# Substitutions in a nanobody designed against an actinomycete exo-alpha-sialidase

The target is an exo-alpha-sialidase from Actinomycetes, or possibly one domain of it.

Target sequence: MPWPGSGDPYNAVVGLDDGRRVAMHYRRGKGLYEQHSSGQAGGWTEPRLIYGTKTEACQGIHLRAFGGTVAAIADFGQYCSDGEPPMESVAAVAAGNLRSWDLNLRRSFDGWERVSAGEDGTEITFRRGSSTLVWRRSGGFSK

The site consists of strands and adjoining loops near the target's N-terminus. The binder is a 113-residue nanobody, numbered sequentially along its chain rather than by an antibody scheme.

Starting nanobody: QVQLQESGGGLVQPGGSLRLSCAASGTTFDLFLMGWYRQAPGKERELVASIFSGGITNYAESVEGRFTISRDNVKNTLYLQMNSLKPEDTAMYYCRDEWTGSWGQGTQVTVSS

All structures and binding outcomes here are computed, and none is measured. Each round makes one substitution in the current lead, the best design so far.

## 1. p.Asn58Lys

Asn58, in the binder's CDR2, hydrogen-bonds to and rests against the target's Arg21. Lysine is expected to hurt binding, and the starting design remains the current lead. The variant has no reliable pose, possibly because it places a positive charge beside arginine.

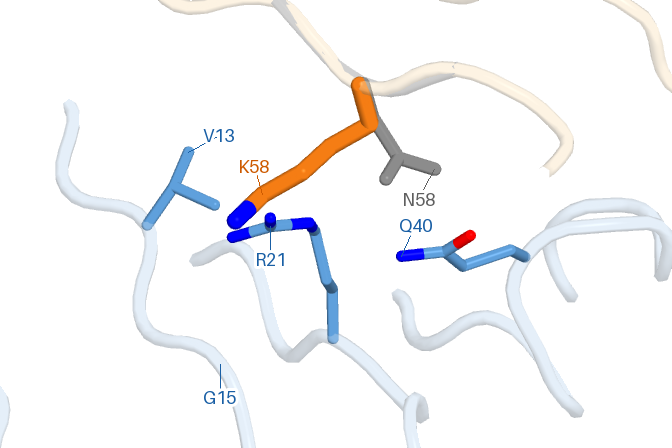
Binder p.Asn58Lys is overlaid on the earlier pose near target Arg21 and Gln40, with the old side chain gray, the new one orange and target residues blue. The close-ups each come from a single predicted structure, whose polar contacts are dashed; the text follows the consensus of the predictions, so the two can differ.

## 2. p.Trp99Gln

Trp99, in the binder's CDR3, packs against the target's His25, Arg27, Tyr33 and Pro47. With glutamine, predicted binding is reduced, so tryptophan stays. The complex cannot be modelled with confidence. A flexible amide probably cannot replace the broad ring surface these residues share.

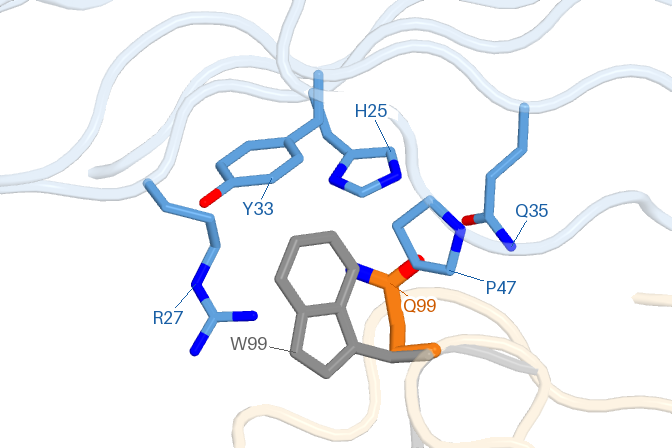
Binder p.Trp99Gln is overlaid on the earlier pose among target His25, Arg27, Tyr33 and Pro47.

## 3. p.Trp99Phe

The same binder tryptophan, lying against target His25, Arg27, Tyr33 and Pro47, now becomes phenylalanine. Predicted binding is improved, and this variant becomes the current lead.

Phe99 keeps all four partners, although binder Ser50 stops packing against target Trp44. The smaller ring may fit more comfortably, but the contacts alone do not explain the gain.

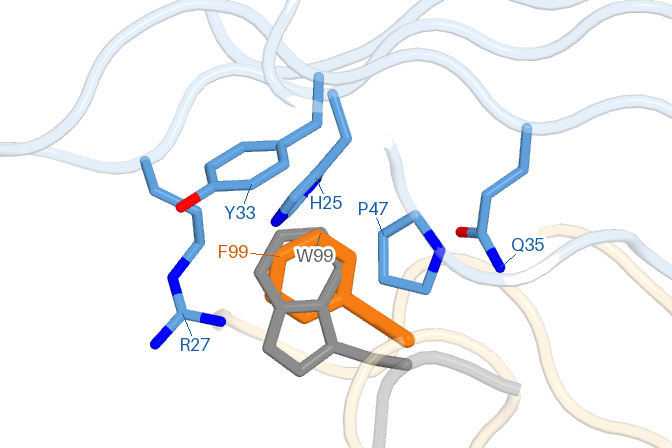
Binder p.Trp99Phe is shown with target His25, Arg27, Tyr33 and Pro47.

## 4. p.Ser53Met

In the current lead, Ser53 of CDR2 only grazes the target's Asn11. Methionine is expected to hurt binding severely and is not kept. No dependable pose emerges, suggesting that a long, nonpolar side chain is poorly accommodated at this polar spot.

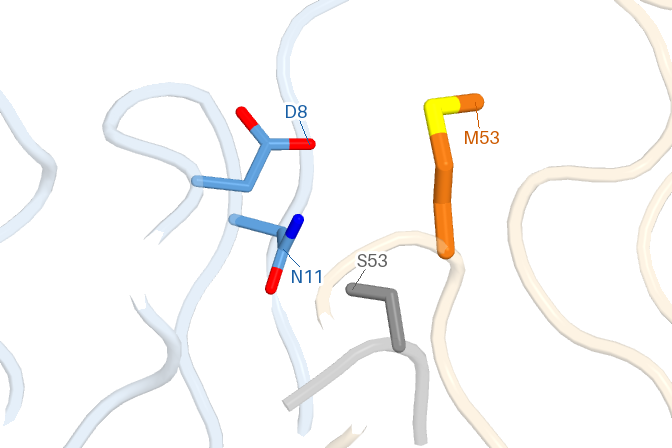
Binder p.Ser53Met is shown near target Asp8 and Asn11.

## 5. p.Phe32Arg

Phe32, in the binder's CDR1, lies against the target's Asn11 and His25. Arginine greatly reduces predicted binding, and the current lead stands. The variant's placement is uncertain. Exchanging a nonpolar ring for a flexible, charged chain likely disrupts close packing.

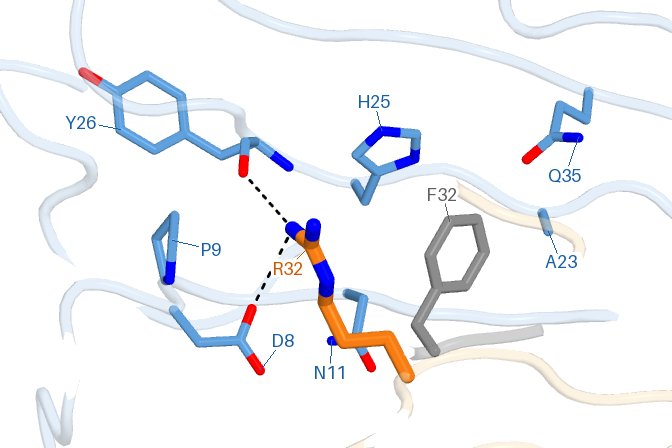
Binder p.Phe32Arg is shown near target Asp8, Asn11 and His25.

## 6. p.Phe32His

Histidine next replaces the binder's Phe32, the ring that contacts target Asn11 and His25. Predicted binding is sharply reduced, so phenylalanine remains. There is again no trustworthy pose. Since histidine is also aromatic, the position appears to need phenylalanine's size or hydrophobicity as well as a ring.

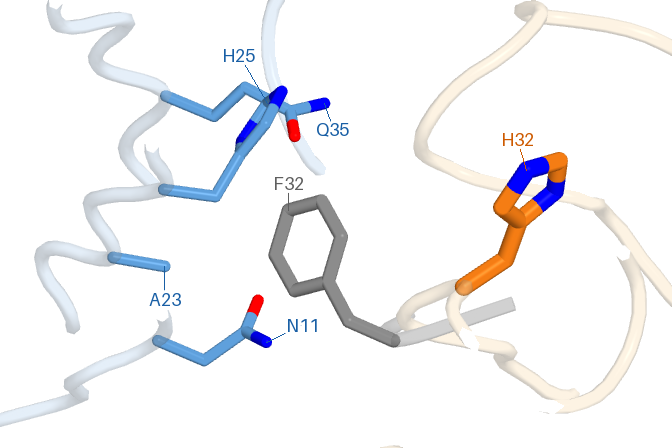
Binder p.Phe32His is shown with target Asn11, Ala23, His25 and Gln35.

## 7. p.Phe99Asn

The binder's Phe99 sits against target His25, Arg27, Tyr33 and Pro47. Asparagine is expected to hurt considerably and is discarded. The binding mode is unresolved. As with glutamine, a polar amide probably covers too little of this patch.

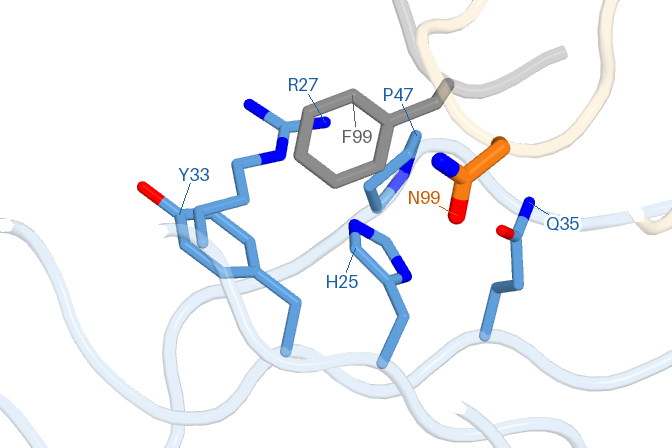
Binder p.Phe99Asn is shown among target His25, Arg27, Tyr33 and Pro47.

## 8. p.Ser53Ile

This round puts isoleucine in place of binder Ser53, which makes only marginal contact with target Asn11. Predicted binding is much reduced, and serine is retained. No convincing pose is found. The branched side chain may crowd the interface or distort the CDR2 loop.

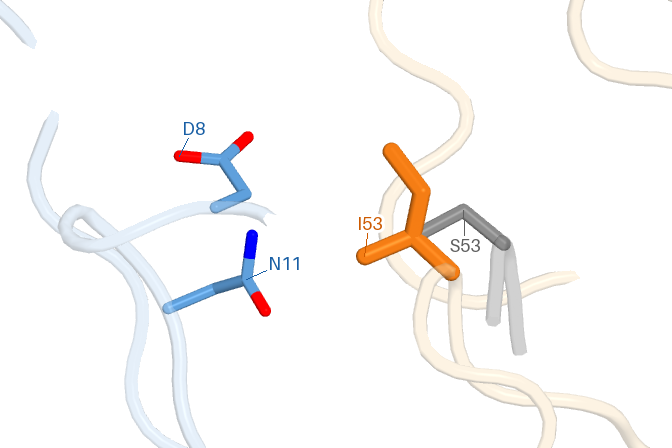
Binder p.Ser53Ile is shown near target Asp8 and Asn11.

## 9. p.Phe52Arg

Phe52, in the binder's CDR2, covers the target's Val13, Ala23 and Trp44. A large reduction in predicted binding follows the change to arginine, leaving the current lead in place. The variant cannot be positioned reliably. A charge is likely costly on this hydrophobic patch, particularly with target Arg21 nearby.

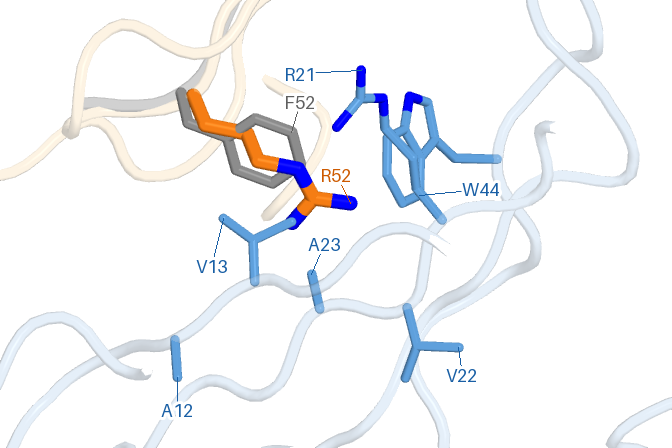
Binder p.Phe52Arg is overlaid on the earlier pose near target Val13, Arg21, Ala23 and Trp44.

## 10. p.Ser53Phe

Binder Ser53, which lightly brushes target Asn11, is changed to phenylalanine. The substitution is expected to hurt badly and is dropped. Its pose, too, is indeterminate. Flexible, branched and aromatic replacements all fare poorly, which suggests a need for serine's small size, its polarity or both.

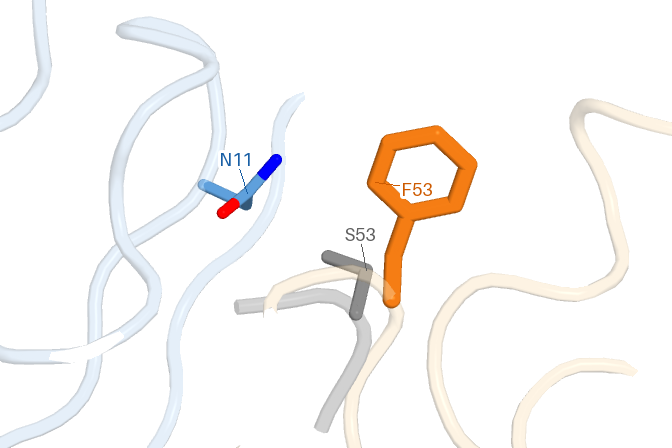
Binder p.Ser53Phe is shown beside target Asn11.

## 11. p.Asp30Trp

Asp30, in the binder's CDR1, packs against the target's Arg27 and forms a salt bridge with it. With tryptophan, predicted binding is greatly reduced, so aspartate stays. The model offers no credible pose. The lost charge, the added bulk or both could be responsible.

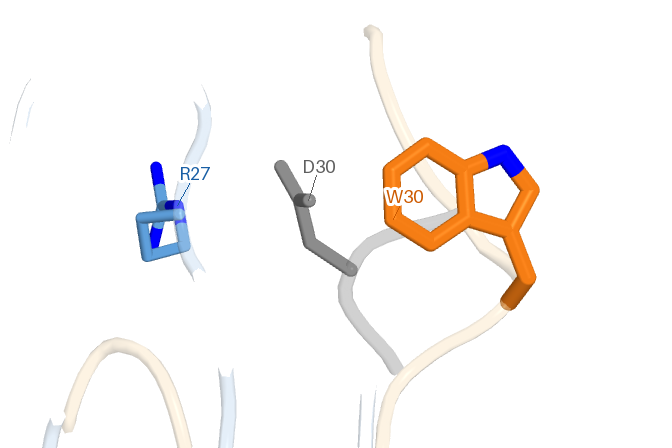
Binder p.Asp30Trp is overlaid on the earlier pose beside target Arg27.

## 12. p.Ser50Asp

Ser50, in the binder's CDR2, hydrogen-bonds to the target's Trp44. Aspartate is expected to help, and it joins Phe99 in the current lead.

Asp50 retains a hydrogen bond to Trp44 and adds a salt bridge to target Arg21. Elsewhere, binder Asp30 loses its salt bridge to target Arg27. The new charge pair presumably outweighs that loss, with one short side chain serving two polar partners.

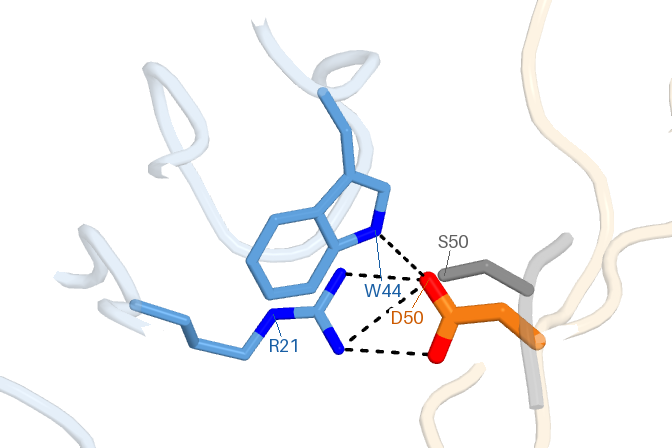
Binder p.Ser50Asp is shown with target Arg21 and Trp44.

## 13. p.Asp50Glu

Binder Asp50, which links target Arg21 and Trp44, is lengthened to glutamate. Predicted binding is reduced, and aspartate is kept.

Glu50 preserves the salt bridge and hydrogen bond and also packs against Trp44, but the pose shifts. The contacts do not account for the decline. The extra methylene may push the binder into a less favorable position.

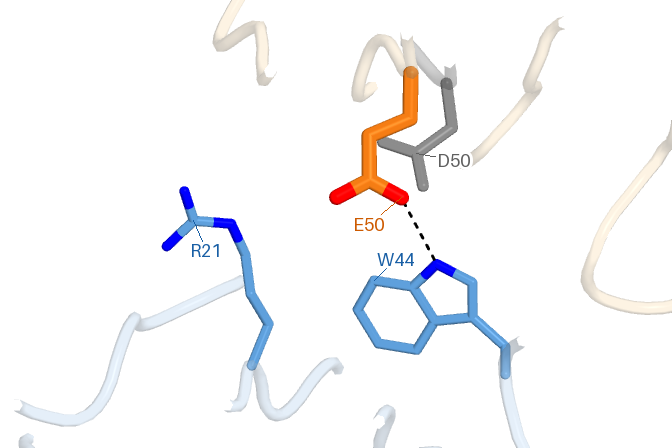
Binder p.Asp50Glu is shown with target Arg21 and Trp44.

## 14. p.Phe99Leu

Leucine replaces the binder's Phe99 where it meets target His25, Arg27, Tyr33 and Pro47. This is expected to hurt substantially, and the current lead is unchanged. No well-defined pose results. Hydrophobicity alone seems insufficient: a flat aromatic face probably suits the surrounding rings and arginine better.

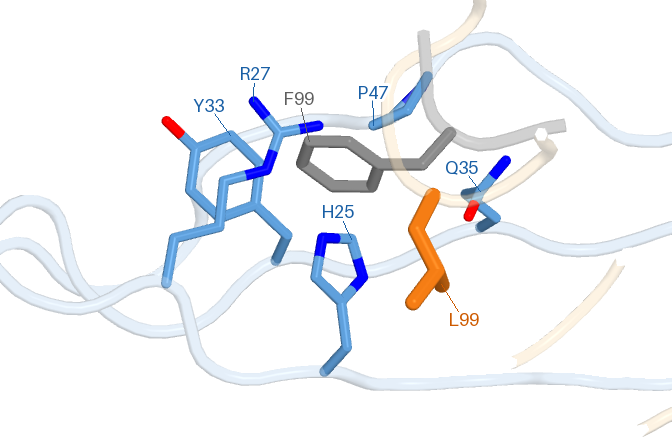
Binder p.Phe99Leu is shown among target His25, Arg27, Tyr33 and Pro47.

## 15. p.Gly101Gln

Gly101, in the binder's CDR3, has no consistent contact with the target. Glutamine improves predicted binding and enters the current lead alongside Asp50 and Phe99.

Gln101 hydrogen-bonds to the backbone of target Trp44 and Thr45 and packs against Glu46. The pose shifts, and binder Ile56 gains contact with target Val13. The benefit likely comes from an amide long enough to reach the target loop's backbone, though the repositioning may contribute.

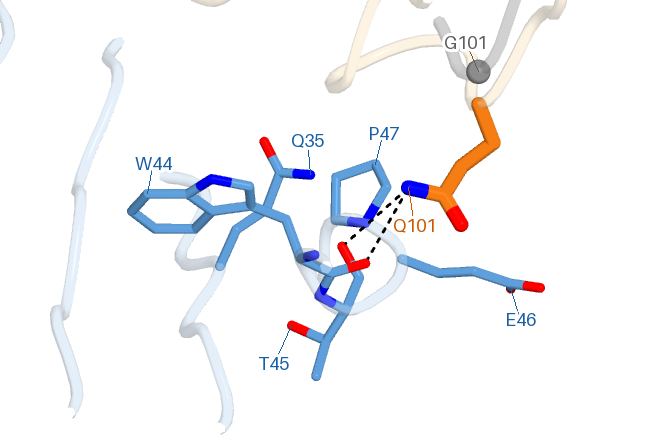
Binder p.Gly101Gln is shown with target Trp44, Thr45 and Glu46.

## 16. p.Glu98Ile

Glu98, in the binder's CDR3, packs against target Trp44 and hydrogen-bonds through its own backbone to target Gln35. Isoleucine is expected to hurt and is not carried forward.

Ile98 makes both of the same contacts, so they leave the result unexplained. Branching near the backbone or the loss of charge may matter.

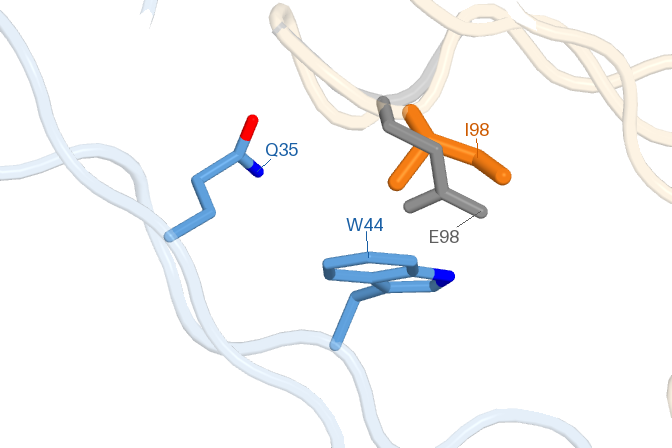
Binder p.Glu98Ile is shown with target Gln35 and Trp44.

## 17. p.Phe52His

The binder's Phe52, resting on target Val13, Ala23 and Trp44, becomes histidine. Predicted binding is strongly reduced, so phenylalanine is retained.

His52 hydrogen-bonds to target Asn11 and packs against Asn11 and Val13, leaving Ala23 and Trp44. The pose shifts, binder Asp30 loses a hydrogen bond to target His25, and binder Ile56 loses contact with Val13. As with arginine, a polar side chain seems ill suited to this patch, and the new hydrogen bond does not appear to compensate.

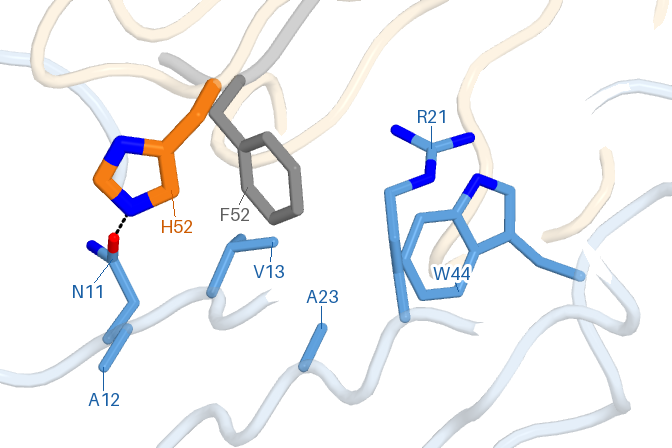
Binder p.Phe52His is shown with target Asn11, Val13, Ala23 and Trp44.

## The final design and what the target favors

The best design is p.Ser50Asp + p.Trp99Phe + p.Gly101Gln. Its predicted binding is greatly improved over the start, and its interface is modelled with confidence.

Final nanobody: QVQLQESGGGLVQPGGSLRLSCAASGTTFDLFLMGWYRQAPGKERELVADIFSGGITNYAESVEGRFTISRDNVKNTLYLQMNSLKPEDTAMYYCRDEFTQSWGQGTQVTVSS

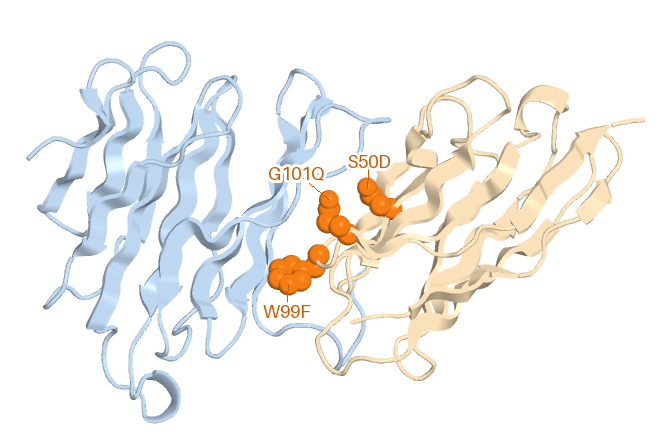
The final complex shows the target in pale blue and the binder in pale orange, with side chains that differ from the start as orange spheres.

The predictions favor three phenylalanines on the binder. Phe32 lies against target Asn11 and His25, Phe52 covers Val13, Ala23 and Trp44, and Phe99 meets His25, Arg27, Tyr33 and Pro47. Tryptophan also serves at 99, though less well.

Around these rings, the predictions favor polar side chains of suitable length. Binder Asp50 pairs with target Arg21 and Trp44, while Gln101 reaches the backbone of target Trp44 and Thr45. The binder's Asp30, Ser53, Asn58 and Glu98 each outperform the replacements tried. Binder Leu33, Tyr37, Leu47, Ile56 and Tyr59 also contact the target but remain untested.

On the binder, the predictions argue against arginine or histidine at 32 and 52, nonaromatic residues at 99, and large hydrophobic residues at 30 and 53. Glutamate at 50, lysine at 58 and isoleucine at 98 are also disfavored. Keeping or adding contacts does not by itself improve predicted binding; side-chain size and shape appear to matter as well.